# Side chains at the interface of a minibinder and a Roseobacteraceae toxin

The target is a toxin from the bacterial family Roseobacteraceae, and the sequence used here may be just one domain of it.

Target sequence: MSRVTFSPAAAADMDAIWDYTVNEWGADQADRYTDDIRDVCISLARGEKRGRIVDVREGYLKHAVGRHLVFFRSTDTGIEVIRILHQSMDVGRHL

The binder is a minibinder of 65 residues, which starts as: MKKEEKKKLLKAYWKFRQMLKYNGLNEDQIEEAKELVEKMKNGEEEAGFFSKEDFEAFLEILKNL

Modelled complex:
């Protein structure tokens, strides 16, 4: 059974993404975009998508969704999402 | 309704939808969630996932879906 777990920081990242997207494009778009992020996380946990290695952090993987990167690690049961950062952010500063 | 209150309701709805989808609730958990929603509509139980105010606002959003 494939499981997706969000770290406290990743949960806060999702909350902030929703808030920003609501302010810019409304609630319908914010709901769809955050659903897209979670759908990708589920696909990663199921092995339907593969992450790329994060050079600066051993054991971490990344996968793009829209304008964000999902940073995660594999677990015995699926994945743990560590952060969800905008593509323009400095990875070393925020991981 | 005030703009601030509307955003609060939409966020409560968003959190509830994500909880259902994200946690991968099985059929028993989904039925328990539905029963809890019906009990909260009737004033019989507090929602364990949201503040009472957020849950009541969420139920009004559901009525309009």
């Amino acid at each position: 059974m494939s499981r997706v777990t969000f770290s406290p920081a990743a949960a806060a990242d999702m909350d902030a993404i929703w808030d920003y997207t609501v302010n810019e494009w409304g609630a319908d778009q914010a709901d769809r975009y955050t659903d897209d992020i979670r759908d990708v996380c589920i696909s990663l946990a199921r092995g339907e998508k593969r992450g790329r290695i994060v050079d600066v952090r051993e054991g971490y993987l990344k996968h793009a969704v829209g304008r964000h990167l999902v940073f995660f690690r594999s677990t015995d049961t699926g994945i743990e999402v560590i952060r969800i950062l905008h593509q323009s952010m400095d990875v070393g500063r925020h991981l | 309704m005030k703009k601030e209150e509307k955003k609060k309701l939409l966020k409560a709805y968003w959190k509830f939808r994500q909880m259902l989808k994200y946690n991968g609730l099985n059929e028993d958990q989904i039925e328990e969630a539905k029963e809890l929603v019906e009990k909260m509509k009737n004033g019989e139980e507090e929602a364990g996932f949201f503040s009472k105010e957020d849950f009541e606002a969420f139920l009004e959003i559901l009525k309009n879906l």

The site is largely helical. On the target, W18 and V22 offer nonpolar surface beside the acidic D15 and D19, while another helical stretch presents D31, T34, D35 and the basic R38. The starting binder lays its first helix across this surface, making contact through K7, L10, K11, W14, R17, Q18 and Y22.

Every structure and outcome here comes from computational prediction, with nothing measured in a lab. Each trial makes one change to the best design so far, called the reference, and is judged against it.

## Trial 1: K7->Y

Carrying K7->Y, the binder is predicted to attach about as firmly as the reference. In the binder's first helix, K7 rests against target W18 and V22 and hydrogen-bonds to N23. Tyrosine keeps both nonpolar contacts and bonds to target D19 instead, while binder Y22 gains a hydrogen bond to the backbone of target D35. The exchange appears even, and K7 stays.

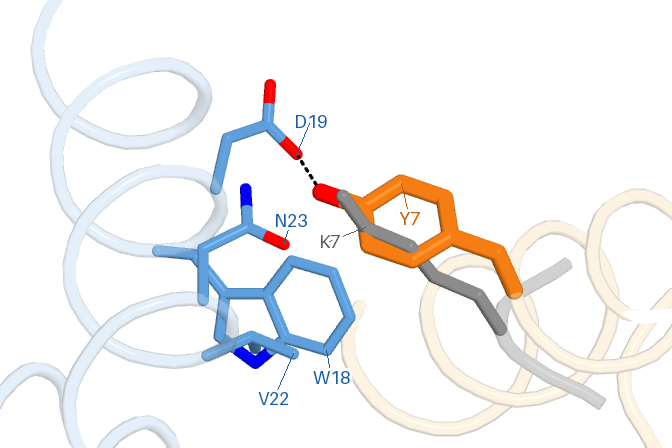
Binder K7->Y, with the old side chain in gray, the new one in orange, and target W18, D19, V22 and N23 in blue. Only one of the repeated predictions is pictured each time, with dashes for its possible hydrogen bonds; the text goes by what most predictions agree on, which may be fewer bonds.

## Trial 2: K7->R

The binder with K7->R is a comparable hit to the reference in the prediction. Arginine preserves lysine's contacts and adds a salt bridge and a backbone hydrogen bond with target D19. Binder Y22 again reaches the backbone of target D35. The extra bonds bring no clear benefit, perhaps because polar groups must give up water to form them, and the change is not kept.

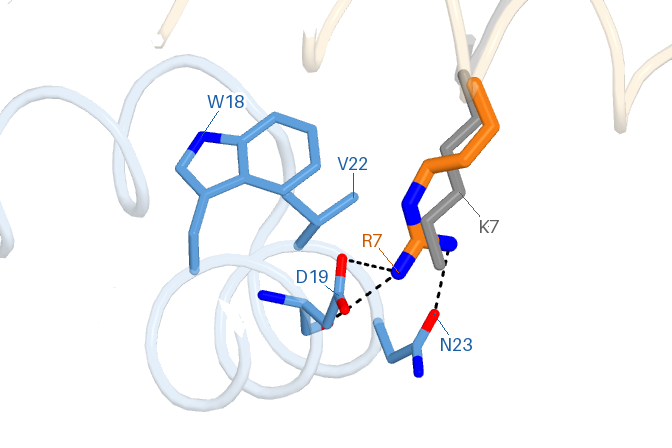
Binder K7->R beside target W18, D19, V22 and N23.

## Trial 3: K34->E

With K34->E, the binder is expected to engage the target as before. This position lies in the binder's second helix, where neither side chain makes a lasting contact with the target. That probably explains why even a charge reversal is tolerated. The reference is unchanged.

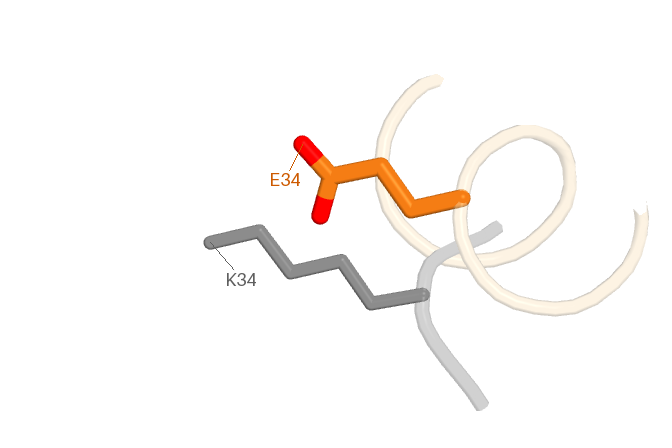
Binder K34->E, with the old binder laid onto the new pose and no target residue near enough to draw.

## Trial 4: K11->E

For K11->E, predicted binding is weakened relative to the reference. K11, in the binder's first helix, lies against target D15 and W18 and forms a salt bridge with D19. The variant cannot be placed reliably, so its contacts are unknown. A negative charge beside two aspartates would plausibly be repelled, and the lysine is retained.

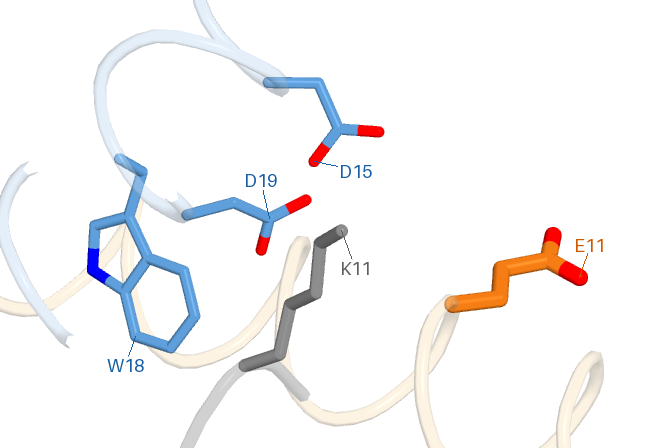
Binder K11->E, with the variant laid onto the earlier design's pose, near target D15, W18 and D19.

## Trial 5: Y22->L

Incorporating Y22->L is predicted to boost affinity greatly. Tyrosine, late in the binder's first helix, leans only on target R38. Leucine keeps that contact and also reaches the target's strand residues V4 and F6. Elsewhere, binder F49 now meets target F6 and A11, and binder K21 meets target R38, although binder W14 loses its contact with target D31.

A likely reading is that the smaller, wholly nonpolar leucine fits this hydrophobic patch better and lets neighboring parts of the binder settle in. This design becomes the reference.

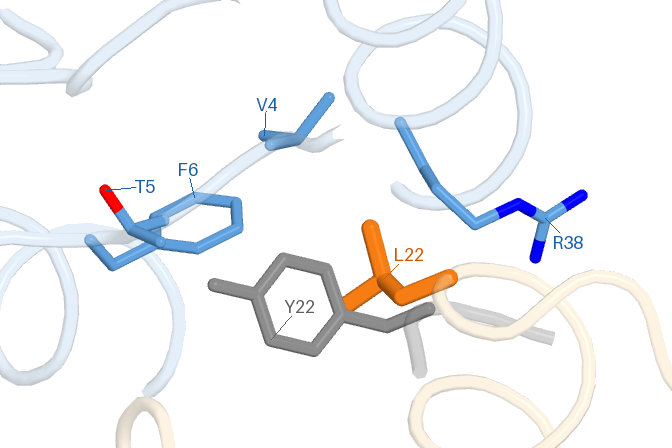
Binder Y22->L with target V4, T5, F6 and R38.

## Trial 6: K7->L

When K7->L is introduced, the modelled complex is about as tight as before. In the new reference, binder K7 touches target W18 and V22, pairs with D19 and hydrogen-bonds to N23. Leucine gives up the polar bonds and only grazes the two nonpolar residues. Losing so much at no evident cost suggests that this position contributes little. K7 remains.

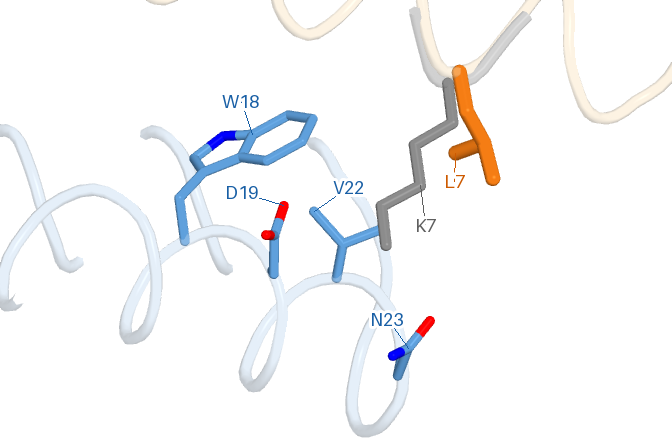
Binder K7->L near target W18, D19, V22 and N23.

## Trial 7: K15->Y

Carrying K15->Y, the binder is predicted to attach far less firmly. In the reference, K15 extends from the binder's first helix to form a salt bridge with target D15. Tyrosine replaces that positive charge with a bulky neutral ring. Losing the charge pair is a plausible cause, though the variant yields no trustworthy arrangement in which to check it. The change is dropped.

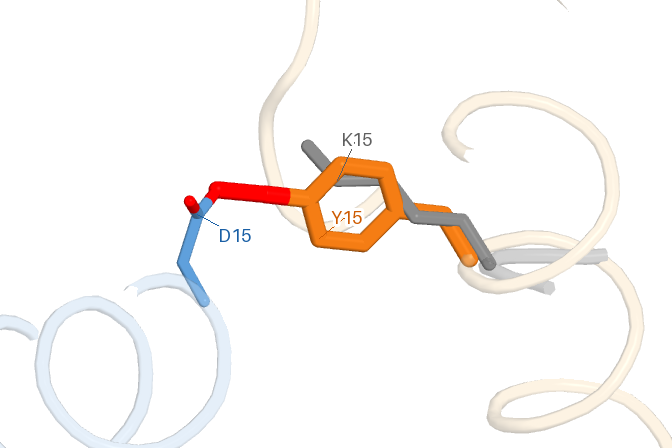
Binder K15->Y beside target D15.

## Trial 8: E46->A

The binder with E46->A is computed to be on a par with the reference. E46 sits in a binder loop, where it forms a salt bridge with target R3 and touches T5. Alanine holds neither contact, so these interactions seem dispensable. With nothing gained, the reference stands.

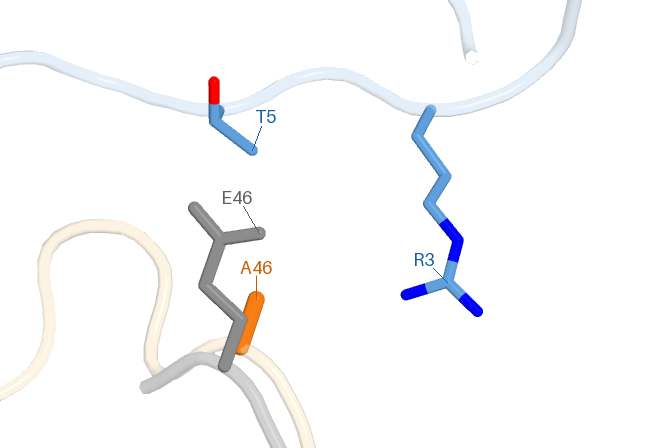
Binder E46->A with target R3 and T5.

## Trial 9: K11->Y

With K11->Y, the binder is expected to bind much less readily. Binder K11 bridges both D15 and D19 of the target in the current reference, while lying against W18. The tyrosine variant has no dependable placement. Since both an acidic and an aromatic replacement fare worse, the position probably needs lysine's combination of a slim hydrocarbon stem and a positive tip. K11 stays.

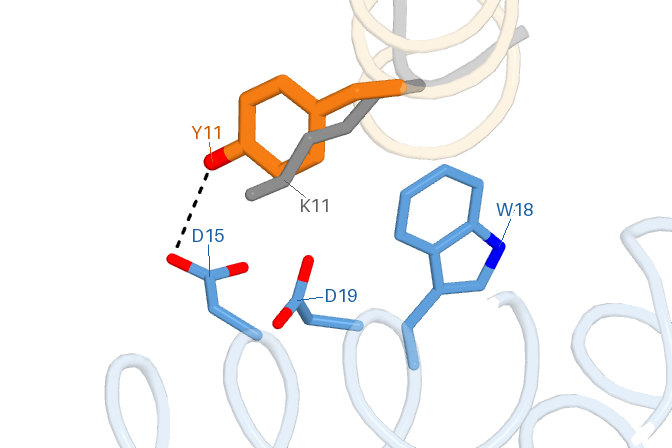
Binder K11->Y near target D15, W18 and D19.

## Trial 10: E46->D

For E46->D, predicted binding is essentially unchanged relative to the reference. Aspartate keeps the negative charge in the binder's loop but is one carbon shorter, and it does not sustain glutamate's contacts with target R3 and T5. As with alanine, their loss seems to matter little. The change is not carried forward.

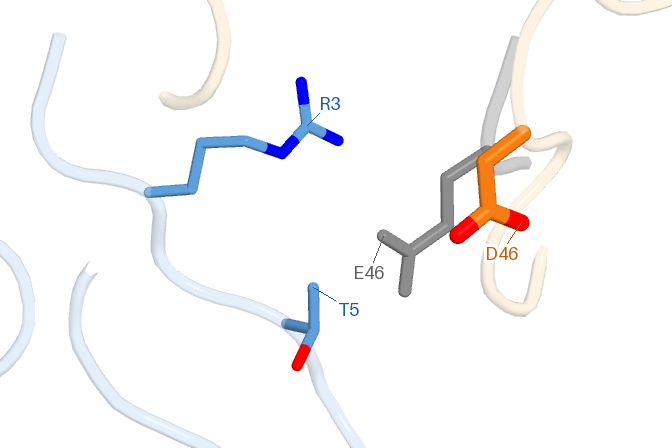
Binder E46->D with target R3 and T5.

## Trial 11: K21->R

Incorporating K21->R is not predicted to alter affinity appreciably. K21, in the binder's first helix, rests against target R38. Arginine does the same, but brings its positive charge close to that of the target residue. Arginines can stack despite their like charges, which may be why no penalty shows. The reference stays as it is.

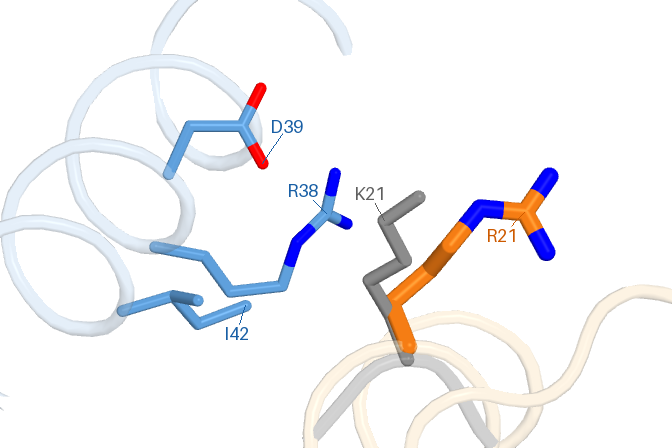
Binder K21->R beside target R38, D39 and I42.

## Trial 12: E46->K

When E46->K is introduced, the complex is about the same in computed strength. The salt bridge to target R3 disappears, and lysine only brushes T5. Neutral, acidic and basic replacements have all fared alike, so this binder loop position appears indifferent to charge. E46 is kept.

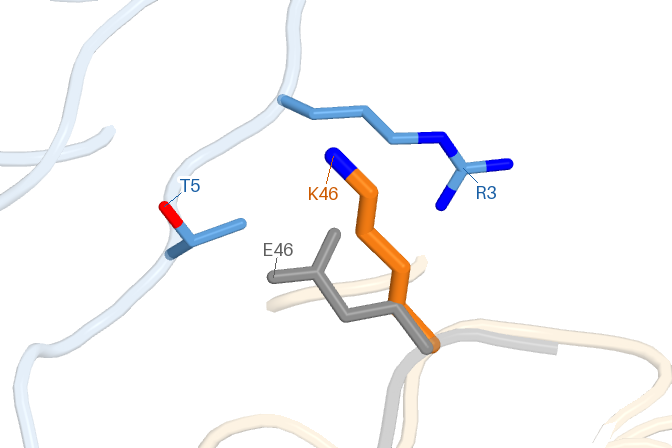
Binder E46->K with target R3 and T5.

## Trial 13: K21->A

Carrying K21->A, the binder is predicted to attach more firmly. Alanine touches target R38 just as lysine does, so the contacts alone do not explain the gain. Alanine favors helices, and it may also help to have a compact, uncharged residue beside the target's long arginine. This design, with both L22 and A21, becomes the reference.

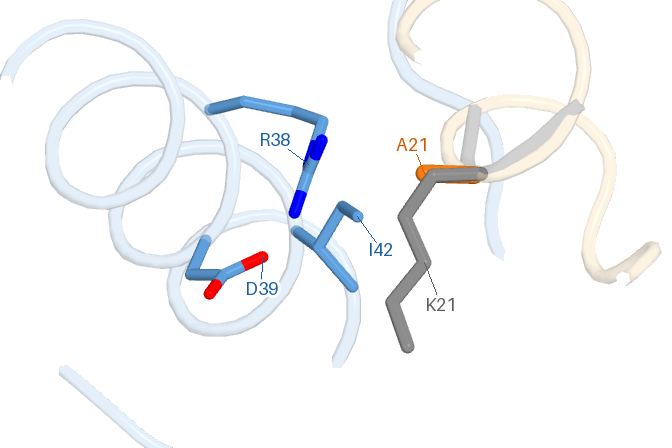
Binder K21->A beside target R38, D39 and I42.

## Trial 14: G48->A

The binder with G48->A is predicted to be a weaker hit than the reference. G48 lies in a binder loop and has no stable contact with the target, while alanine makes only a glancing one with target F6. That hardly accounts for the loss. Glycine can adopt backbone angles that alanine disfavors, and the loop may need these to position binder F49 next door. The glycine stays.

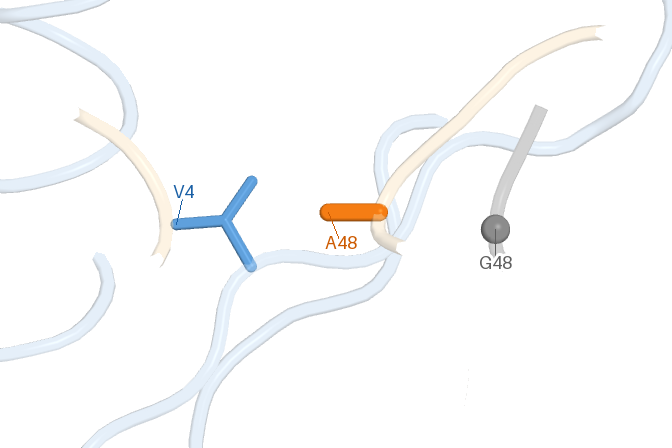
Binder G48->A near target V4.

## Trial 15: K15->I

With K15->I, the binder is expected to bind far less readily. Isoleucine loses the salt bridge to target D15 and finds no steady partner. Binder L10 gains a contact with target A27, but the binder's acidic D54 now lies close to target D15. Together with the tyrosine result, this suggests that a positive charge matters at binder position 15, possibly also as a buffer between the two acids. K15 is retained.

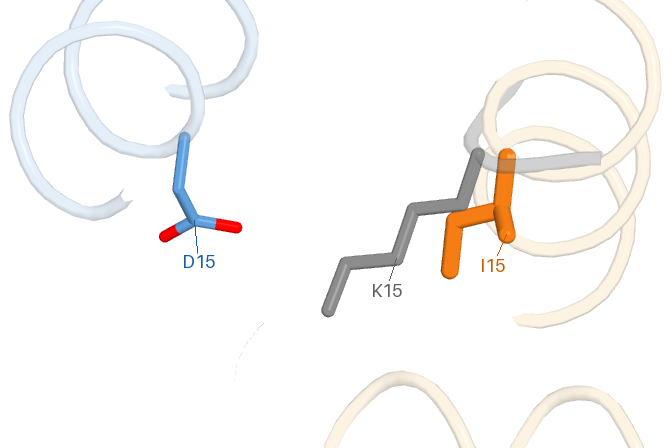
Binder K15->I beside target D15.

## Trial 16: A21->D

For A21->D, predicted binding is greatly weakened relative to the reference. Aspartate still touches target R38 and even forms a salt bridge with it. However, it also sits near the target's acidic D35, and binder Q18 loses its hydrogen bond to target R38. The repulsion and the lost bond probably outweigh the new pair, which is a reason to inspect every neighbor before adding a charge. A21 stays.

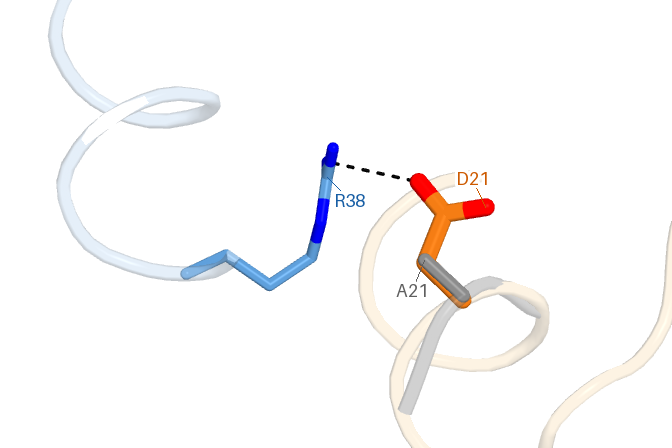
Binder A21->D beside target R38.

## Trial 17: K7->Y

Incorporating K7->Y, now alongside A21 and L22, leaves predicted affinity about where it is. Here binder K7 touches target W18, pairs with D19 and hydrogen-bonds to N23. Tyrosine lies against target W18 and V22 and hydrogen-bonds to D19, as in trial 1. The changes farther along the helix seem not to affect this position's tolerance, and K7 is kept.

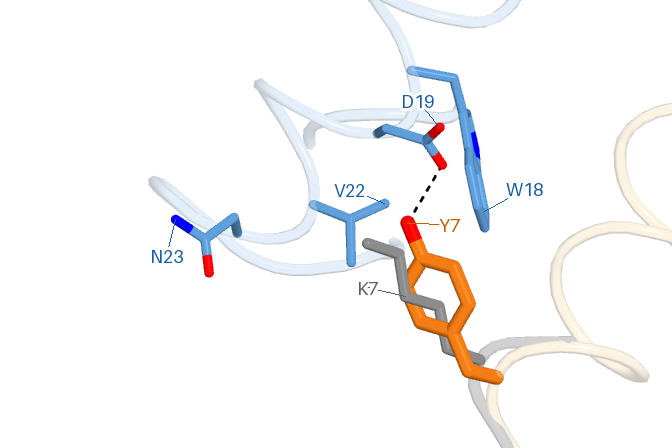
Binder K7->Y with target W18, D19, V22 and N23.

## Trial 18: L22->A

When L22->A is introduced, the modelled complex is far weaker. In the reference, binder L22 nestles among target V4, F6, R38 and I42. Alanine maintains none of these contacts, and binder Q18 loses its hydrogen bond to target R38. A methyl group is probably too small to fill the space, whereas the original tyrosine may be too large or too polar. The leucine stays.

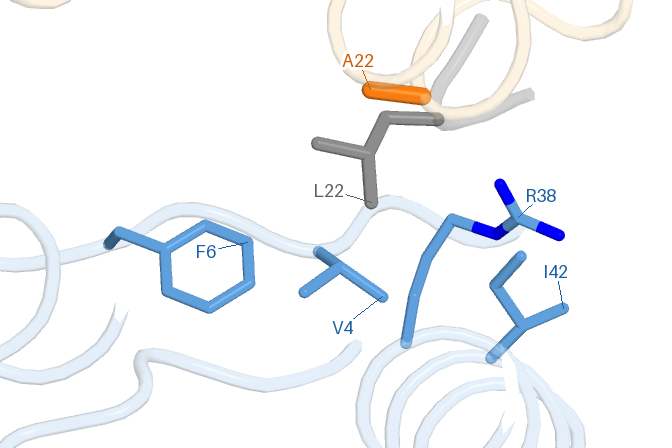
Binder L22->A with target V4, F6, R38 and I42.

## The best design and what the target wants

The best design overall carries Y22->L and K21->A, and is predicted to bind far better than the start, with a confidently modelled interface.

Final sequence: MKKEEKKKLLKAYWKFRQMLALNGLNEDQIEEAKELVEKMKNGEEEAGFFSKEDFEAFLEILKNL

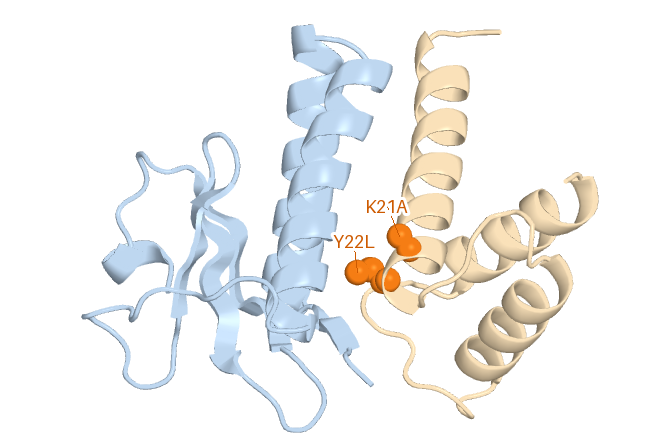
The whole final complex, with the target in pale blue, the binder in pale orange, and the changed side chains A21 and L22 as orange spheres.

The predictions favor a binder helix that combines hydrophobic fit with well-placed positive charge. At binder position 22 they favor a medium-sized nonpolar side chain, leucine, against target V4, F6, R38 and I42. At binder positions 11 and 15 they favor lysines facing the acidic patch of target D15 and D19. Small, neutral alanine does best at binder position 21, and glycine is preferred to alanine at 48.

Other contacts appear in the model but are untested by any change. Binder L10 and W14 lie against target W18, binder R17 pairs with target D31 and D35, binder Q18 bonds to target D35 and R38, and binder F49 covers target F6 and A11. Binder positions 7, 34 and 46 tolerate every replacement tried, with no clear gain.

The predictions argue against giving up the binder's lysine at 11 or 15, placing an acid at 21, replacing the loop glycine at 48, or filling 22 with something as small as alanine or as bulky and polar as tyrosine.